# Mutating a minibinder against a Flavobacterium outer membrane protein

The target is an outer membrane protein with a beta-barrel domain, from Flavobacterium.

Target sequence: MKKLLLLFSISLGFAANAQSDRLIGVHFGAPVGDAADISTLNFGVDCAVLFYVTDEFYAGASGAFTRFVGKEVAHEFGSSKIESFNFIYLAGSAEYSFDKLFAVVDLGYAFCSGNTDLGMTGLYYQPKIGYHIIEGLDIHIGYKSFLLGGQNIGAFGGGLSYRY

Starting binder: AKEYIDSQQAELDFMRSQILYFAADDSLSDAERGLLGINILVFILAFSAHFELRAVYEEGGGEEAAEAYLAEQAERRERRRRKRLGLN

The predicted pose of the binder on its target:
């Protein structure tokens, strides 16, 4: 596992050439569905490399770390806090660009830590819609979905990315 | 341009060796095989770009031709950047 993550990191670092875009960013969101019962807030960091397949369509890979903050649950004598949990996720990414707007689909794998009841690995999927605000700076909204342990851990939110 | 091409070749040689090492490993999980697939995709995309530049250097006018190719690619990248911002 660790050796494959290292290879993926090298792959992302290598892609600094004139035929690719590199992205680094932060994201945040609100857990939804079943995830809303155990978490109140999601946030993390991400990066990607996207190669020009055509002038409008890009393909590549992305990686991220995201944290789901555990929910406090009230009971008779106070409250207790559900343990926070994290995902490291790595994906293939496809982007279609139309002027200032763009759409992205990520599909890959996620690895969970911090809450063993969720399982260890699962599928990751995130459709996004974004907007190029100013040179290099993108904003997006998206729905992160992690499918593991027979559950769908989801978060709806957005983020900021620097594209160079 | 020769130094840039050689640097890219070294990184691609390393990626290829690691991909081949993991491809021969029978003990990979489904998730690890998926990650390997993504790495192979990135390698193919990066190699295609590298091979094009290398071919220009070796078959064309050497250093001058390779530098002209890189300048052209930088210009195309800049045009895409301006298009994304709605500029001309």
């Amino acid at each position: 596992m660790k050796k494959l993550l290292l290879l993926f990191s090298i792959s992302l670092g290598f892609a600094a050439n004139a035929q690719s875009d590199r992205l680094i960013g932060v994201h945040f969101g609100a857990p939804v569905g079943d995830a809303a019962d155990i978490s109140t807030l999601n946030f993390g960091v991400d990066c990607a490399v996207l190669f020009y397949v055509t002038d409008e369509f890009y393909a590549g890979a992305s990686g991220a770390f995201t944290r789901f903050v555990g929910k406090e649950v009230a009971h008779e004598f106070g409250s207790s806090k559900i343990e926070s949990f994290n995902f490291i996720y790595l994906a293939g990414s496809a982007e279609y660009s139309f002027d200032k707007l763009f759409a992205v689909v990520d599909l890959g794998y996620a690895f969970c830590s911090g809450n063993t009841d969720l399982g260890m690995t699962g599928l990751y999927y995130q459709p996004k819609i974004g907007y190029h605000i100013i040179e290099g700076l993108d904003i997006h909204i998206g729905y992160k979905s992690f499918l593991l342990g027979g559950q769908n851990i989801g978060a709806f939110g957005g983020g900021l990315s620097y594209r160079y | 341009a020769k130094e840039y091409i050689d640097s890219q070749q070294a990184e691609l040689d390393f990626m290829r060796s690691q991909i081949l090492y993991f491809a021969a490993d029978d003990s990979l999980s489904d998730a690890e095989r998926g990650l390997l697939g993504i790495n192979i995709l990135v390698f193919i995309l990066a190699f295609s770009a590298h091979f094009e530049l290398r071919a220009v250097y070796e078959e064309g006018g050497g250093e001058e031709a390779a530098e002209a190719y890189l300048a052209e690619q930088a210009e195309r990248r800049e045009r895409r950047r301006r298009k994304r911002l709605g500029l001309n």

All structures and binding outcomes here are computed, and none is measured.

## Trial 1: N to Y at position 39

Binder N39, in helix 2, lies against target L7 and F8 and hydrogen-bonds to S11 and the F8 backbone. The mutation is predicted to be tolerated, and the starting design remains the incumbent. Tyrosine rests on target L7 and S11, perhaps offsetting the lost hydrogen bonds with packing.

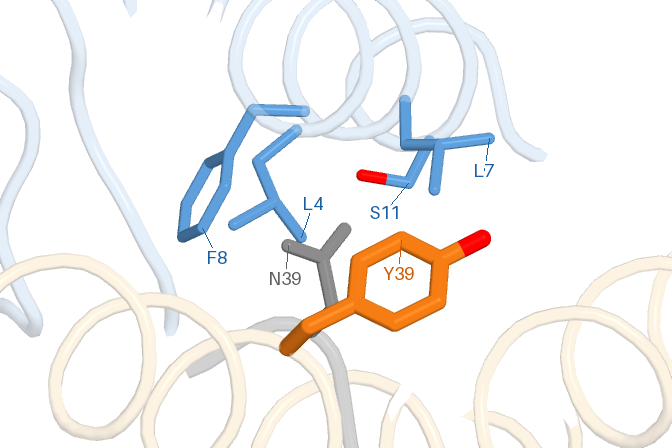
N (gray) to Y (orange) at position 39, with target L7, F8 and S11 in blue. Here and below, any dashes link polar atoms that lie close in one sampled model; the discussion ignores those that don't recur across predictions.

## Trial 2: A to D at position 49

Binder A49, in helix 2, touches target Q19. Predicted affinity is about unchanged, so alanine stays. Aspartate finds no stable partner and binder R76 loses its salt bridge to target D55, suggesting that neither contact is essential here.

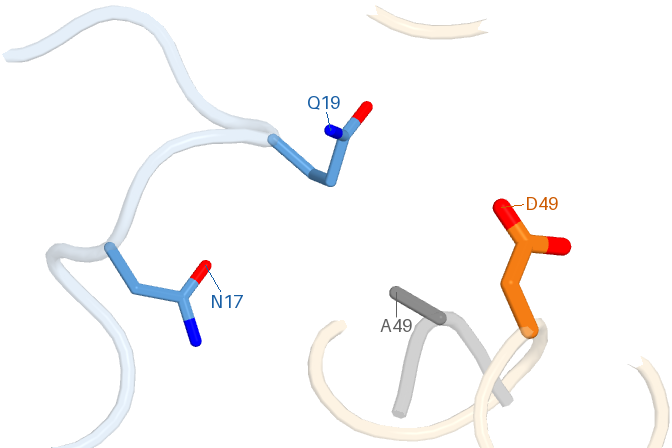
A to D at position 49, with target N17 and Q19.

## Trial 3: R to M at position 77

In helix 3, binder R77 forms a salt bridge with target D21 and hydrogen-bonds to the S20 and Y164 backbones, close to positively charged R22. The mutant is a poorer predicted binder and is dropped. It cannot be placed confidently, plausibly because methionine supplies neither the charge nor the hydrogen-bond donors.

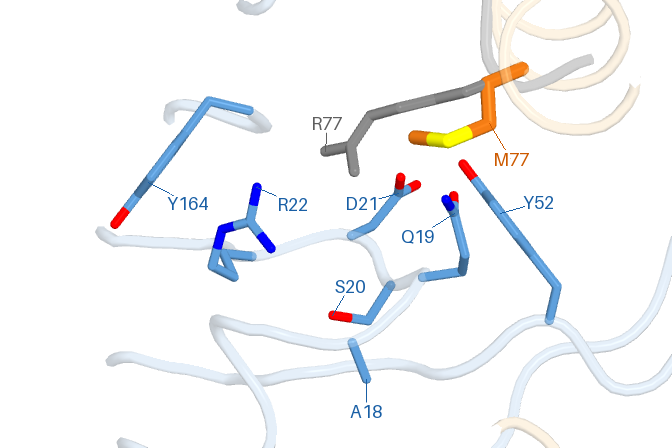
R to M at position 77, with target S20, D21 and Y164.

## Trial 4: M to Q at position 15

Binder M15, in helix 1, sits against target S11 and F14. Predicted affinity holds roughly steady, and the incumbent stands. Glutamine only grazes those residues, so the methionine packing seems dispensable.

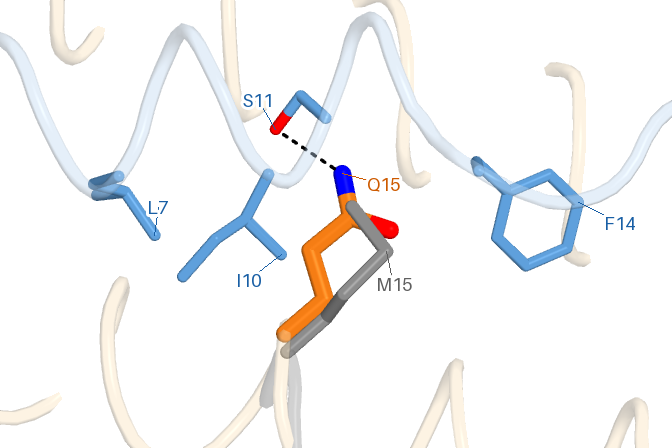
M to Q at position 15, with target S11 and F14.

## Trial 5: Q to T at position 18, F to A at position 22

In binder helix 1, Q18 touches target L7, while F22 covers target K3, L4 and L7. The pair is predicted to be tolerated but is not kept. The binder shifts, with threonine meeting target L5 and S9 and alanine brushing L6. Repacking may compensate for the missing ring.

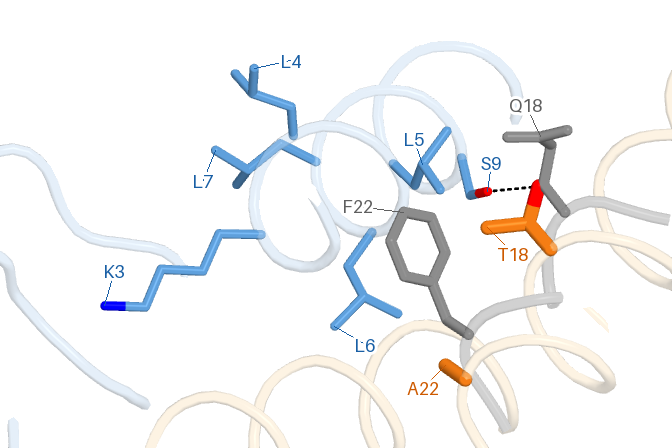
Q to T at position 18 and F to A at position 22, with target K3 through L7.

## Trial 6: R to Y at position 80, R to H at position 84

These helix 3 arginines form salt bridges with target D55 and D21 and touch Y52 and H132, respectively. Predicted affinity decreases, so both arginines stay. No reliable pose emerges. Charge loss is a likely cause, though neither mutation is isolated.

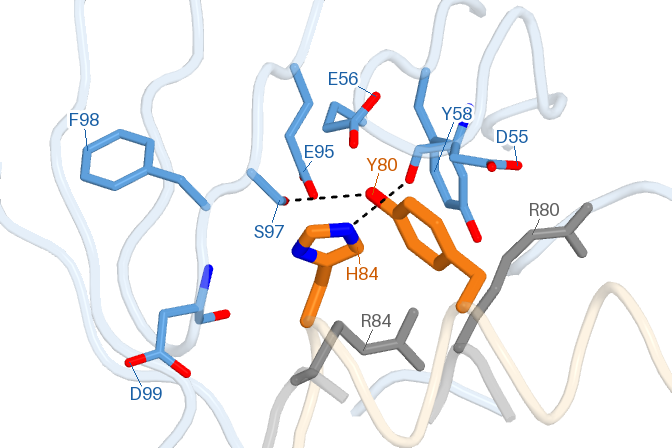
R to Y at position 80 and R to H at position 84, with target D55, Y58 and D99.

## Trial 7: M to Q at position 15, R to I at position 81

Binder M15 contacts target S11 and F14, and binder R81, in helix 3, leans on target E135. This variant is a better predicted binder and becomes the incumbent. Glutamine hydrogen-bonds to target S11, and isoleucine keeps the E135 contact. Since glutamine alone is neutral, the gain probably comes from isoleucine or the combination.

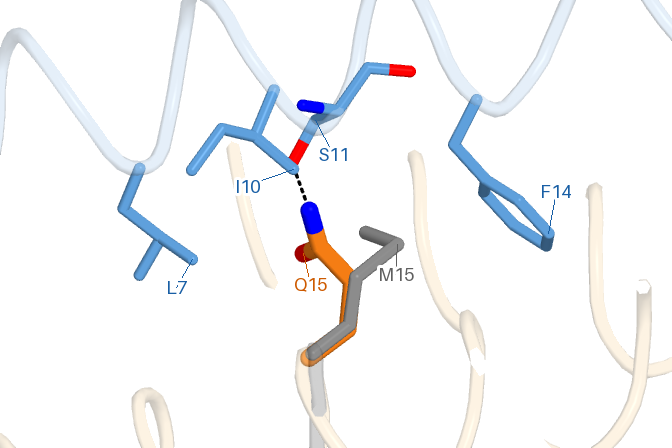
M to Q at position 15, with target S11 and F14.

## Trial 8: R to Q at position 77, L to F at position 85

Binder R77 bonds with target D21, Y52 and Y164, while L85, farther along helix 3, touches target I134 and E135. Predicted affinity decreases sharply, and the pair is discarded. The pose is uncertain. Losing arginine may hurt as in trial 3, but phenylalanine could also contribute.

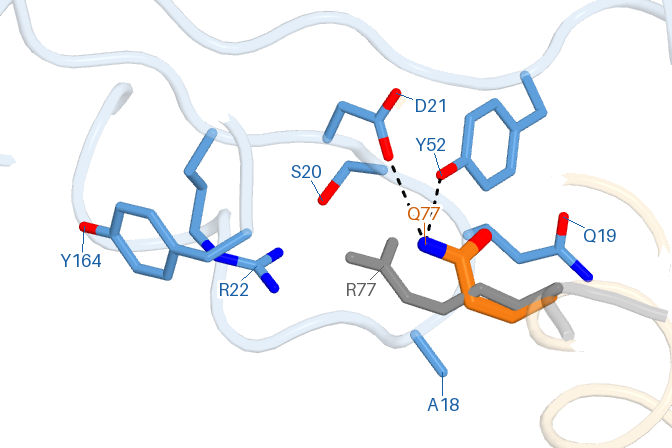
R to Q at position 77, with target D21, Y52 and Y164.

## Trial 9: E to N at position 32

Binder E32, in helix 2, touches target M1 and L4 and hydrogen-bonds to the M1 backbone. The mutation is predicted to be damaging and is dropped. Asparagine, possibly too short, makes no lasting contact, and binder I38 loses target F8.

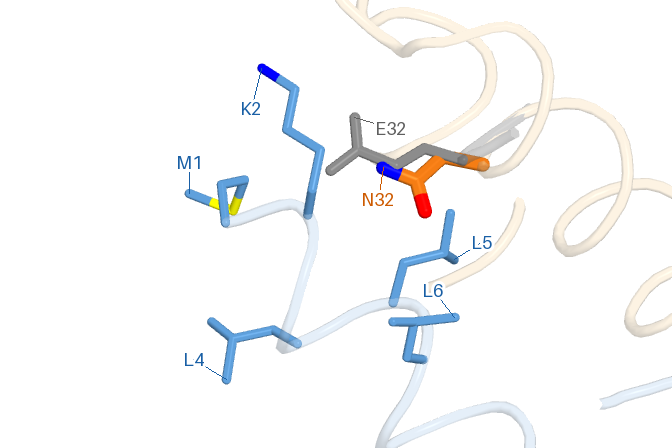
E to N at position 32, with target M1 and L4.

## Trial 10: Q to L at position 73

Binder Q73, in helix 3, rests on target Q19. Predicted affinity increases, giving a new incumbent. Leucine keeps that contact, the binder's A49 backbone gains a hydrogen bond to target Q19, and binder Q8 reaches target F14. A nonpolar, helix-favoring residue may seat this region better.

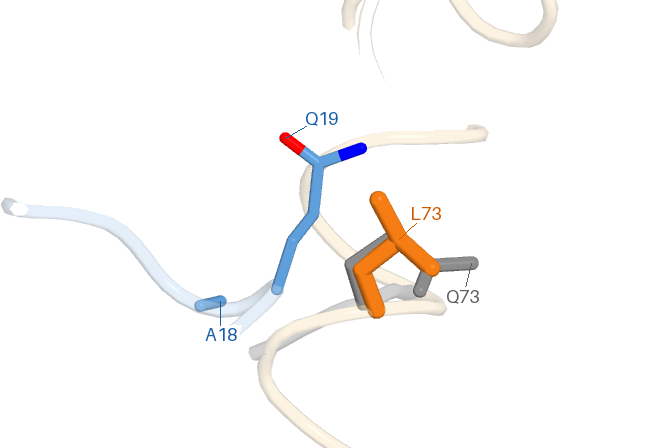
Q to L at position 73, with target A18 and Q19.

## Trial 11: A to S at position 46, I to Y at position 81

Binder A46, in helix 2, nestles against target F14 and F51, and binder I81 touches target E135. The result is a much poorer predicted binder, so the incumbent stands. Serine retains only target F14, and tyrosine has no steady partner. A hydroxyl may suit the aromatic patch poorly, but either mutation could be responsible.

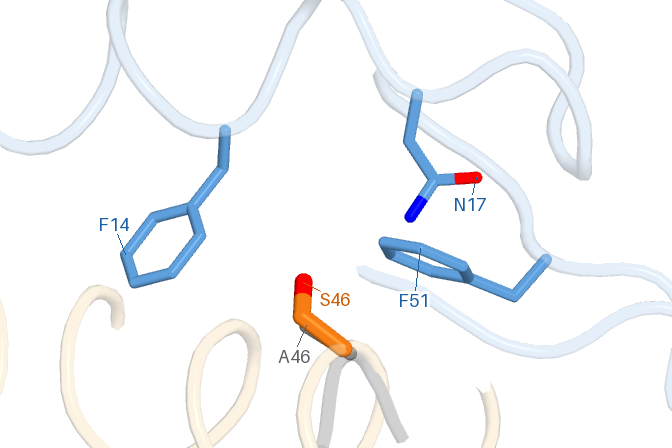
A to S at position 46, with target F14 and F51.

## Trial 12: L to I at position 35

In helix 2, binder L35 contacts target M1, L4, L90, Y109 and F111. The mutation is predicted to be advantageous and is carried forward. Isoleucine keeps only the target's strand residues L90, Y109 and F111, while binder Q8 gains a hydrogen bond to the target A15 backbone. Beta branching may fit the barrel surface better.

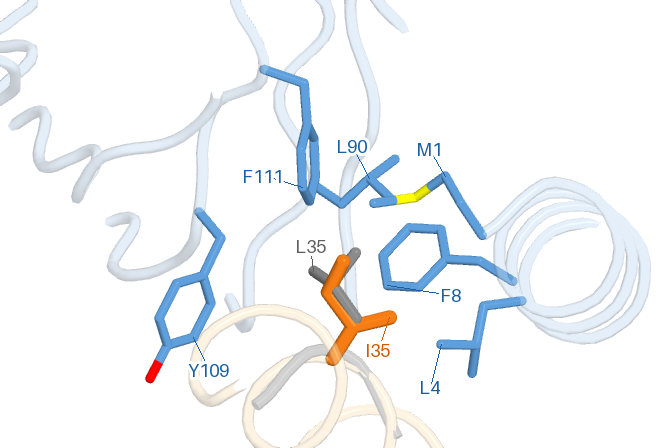
L to I at position 35, with target L90, Y109 and F111.

## Trial 13: E to F at position 32, R to T at position 84

Binder E32 holds target M1 and L4, while binder R84 bonds with target D21 and Y58 and touches H132. Predicted affinity decreases steeply, and neither mutation is kept. The pose moves, with phenylalanine on target K3, L4 and F111 and threonine on H132 alone. Lost polar bonds at either site could explain the decline.

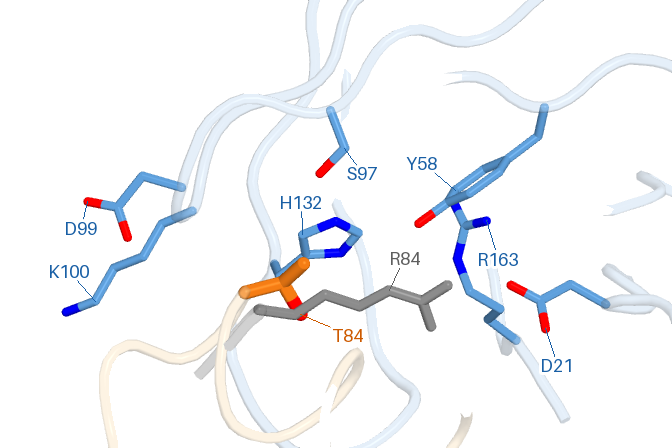
R to T at position 84, with target D21, Y58 and H132.

## Trial 14: G to I at position 34, L to Q at position 85

Binder G34, in helix 2, scarcely reaches target Y109, and binder L85 lies on target I134 and E135. The pair is predicted to be severely damaging and is rejected. Isoleucine now contacts target Y109, which binder I35 loses. Glutamine hydrogen-bonds to the target E135 backbone but leaves I134. Either disturbance of nonpolar packing may matter.

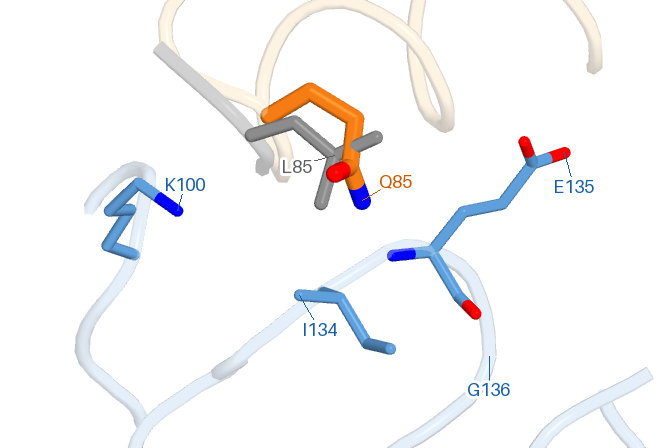
L to Q at position 85, with target I134 and E135.

## Trial 15: I to M at position 38

Binder I38, in helix 2, packs against target F8 and A91. Methionine gives a poorer predicted binder, so isoleucine stays. Although methionine adds target L90, binder Y4 and Q8 lose their hydrogen bonds to the target A15 backbone, hinting that the longer chain unsettles the fit.

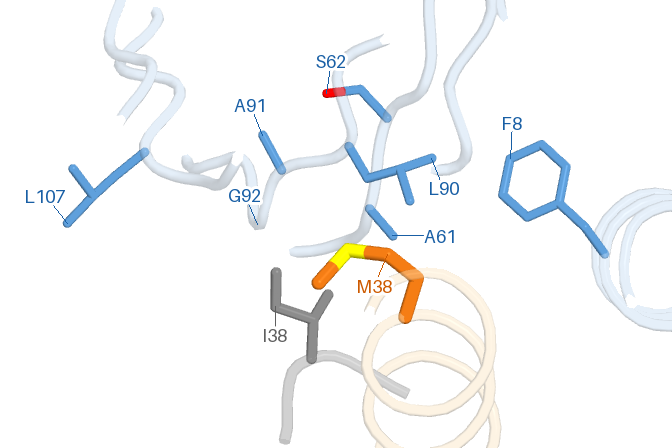
I to M at position 38, with target F8, L90 and A91.

## Trial 16: N to F at position 39

Binder N39 touches target L7 and F8 and hydrogen-bonds to S11. Predicted affinity decreases, and asparagine stays. Phenylalanine contacts target L7 and S11 just as the tolerated tyrosine does, so local contacts do not explain the difference. The absent hydroxyl may matter, as may the loss of this incumbent's bonds to target A15.

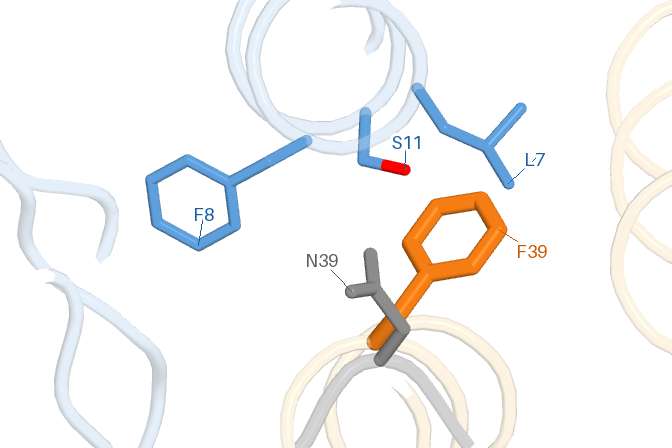
N to F at position 39, with target L7, F8 and S11.

## Trial 17: A to E at position 49

Binder A49 meets target Q19 through packing and a backbone hydrogen bond. The mutation is predicted to be highly damaging and is discarded. Glutamate hydrogen-bonds to target N17 and the Q19 backbone, but the bonds to target A15 vanish and binder I35 loses target Y109. With aspartate tolerated in the starting design, length or the changed background seems a likelier cause than charge alone.

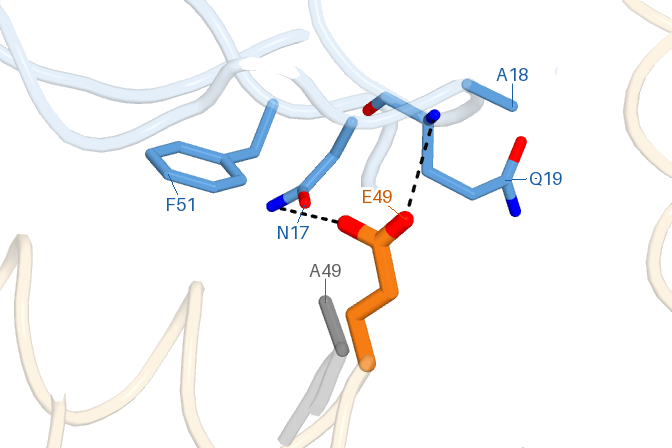
A to E at position 49, with target N17 and Q19.

## The final design

The last incumbent is the best overall and a far better predicted binder than the start. It carries M to Q at position 15, L to I at position 35, Q to L at position 73 and R to I at position 81.

Final sequence: AKEYIDSQQAELDFQRSQILYFAADDSLSDAERGILGINILVFILAFSAHFELRAVYEEGGGEEAAEAYLAELAERRERRIRKRLGLN

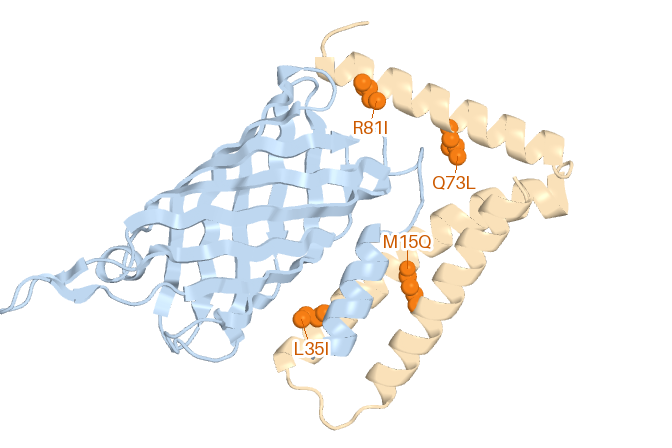
The final complex, with the target pale blue, the binder pale orange and mutated side chains as orange spheres.

## What this target wants

Along binder helix 2, the predictions favor compact nonpolar side chains: I35 on target L90, Y109 and F111, I38 on target F8 and A91, and alanine at 49 and probably 46. They also favor E32, which reaches the target M1 backbone, and N39 over phenylalanine.

In binder helix 3, they favor R77 beside target D21 and aliphatic residues at 73 and probably 81. Binder R80, R84 and L85 also look worth keeping, though only paired mutations test them.

Binder helix 1 is more forgiving at 15, 18 and 22, but several poorer predicted binders lose its Y4 and Q8 hydrogen bonds to target A15. The predictions argue against removing the arginines facing target D21, and against longer side chains at binder positions 38 and 49 that add local contacts while costing others elsewhere.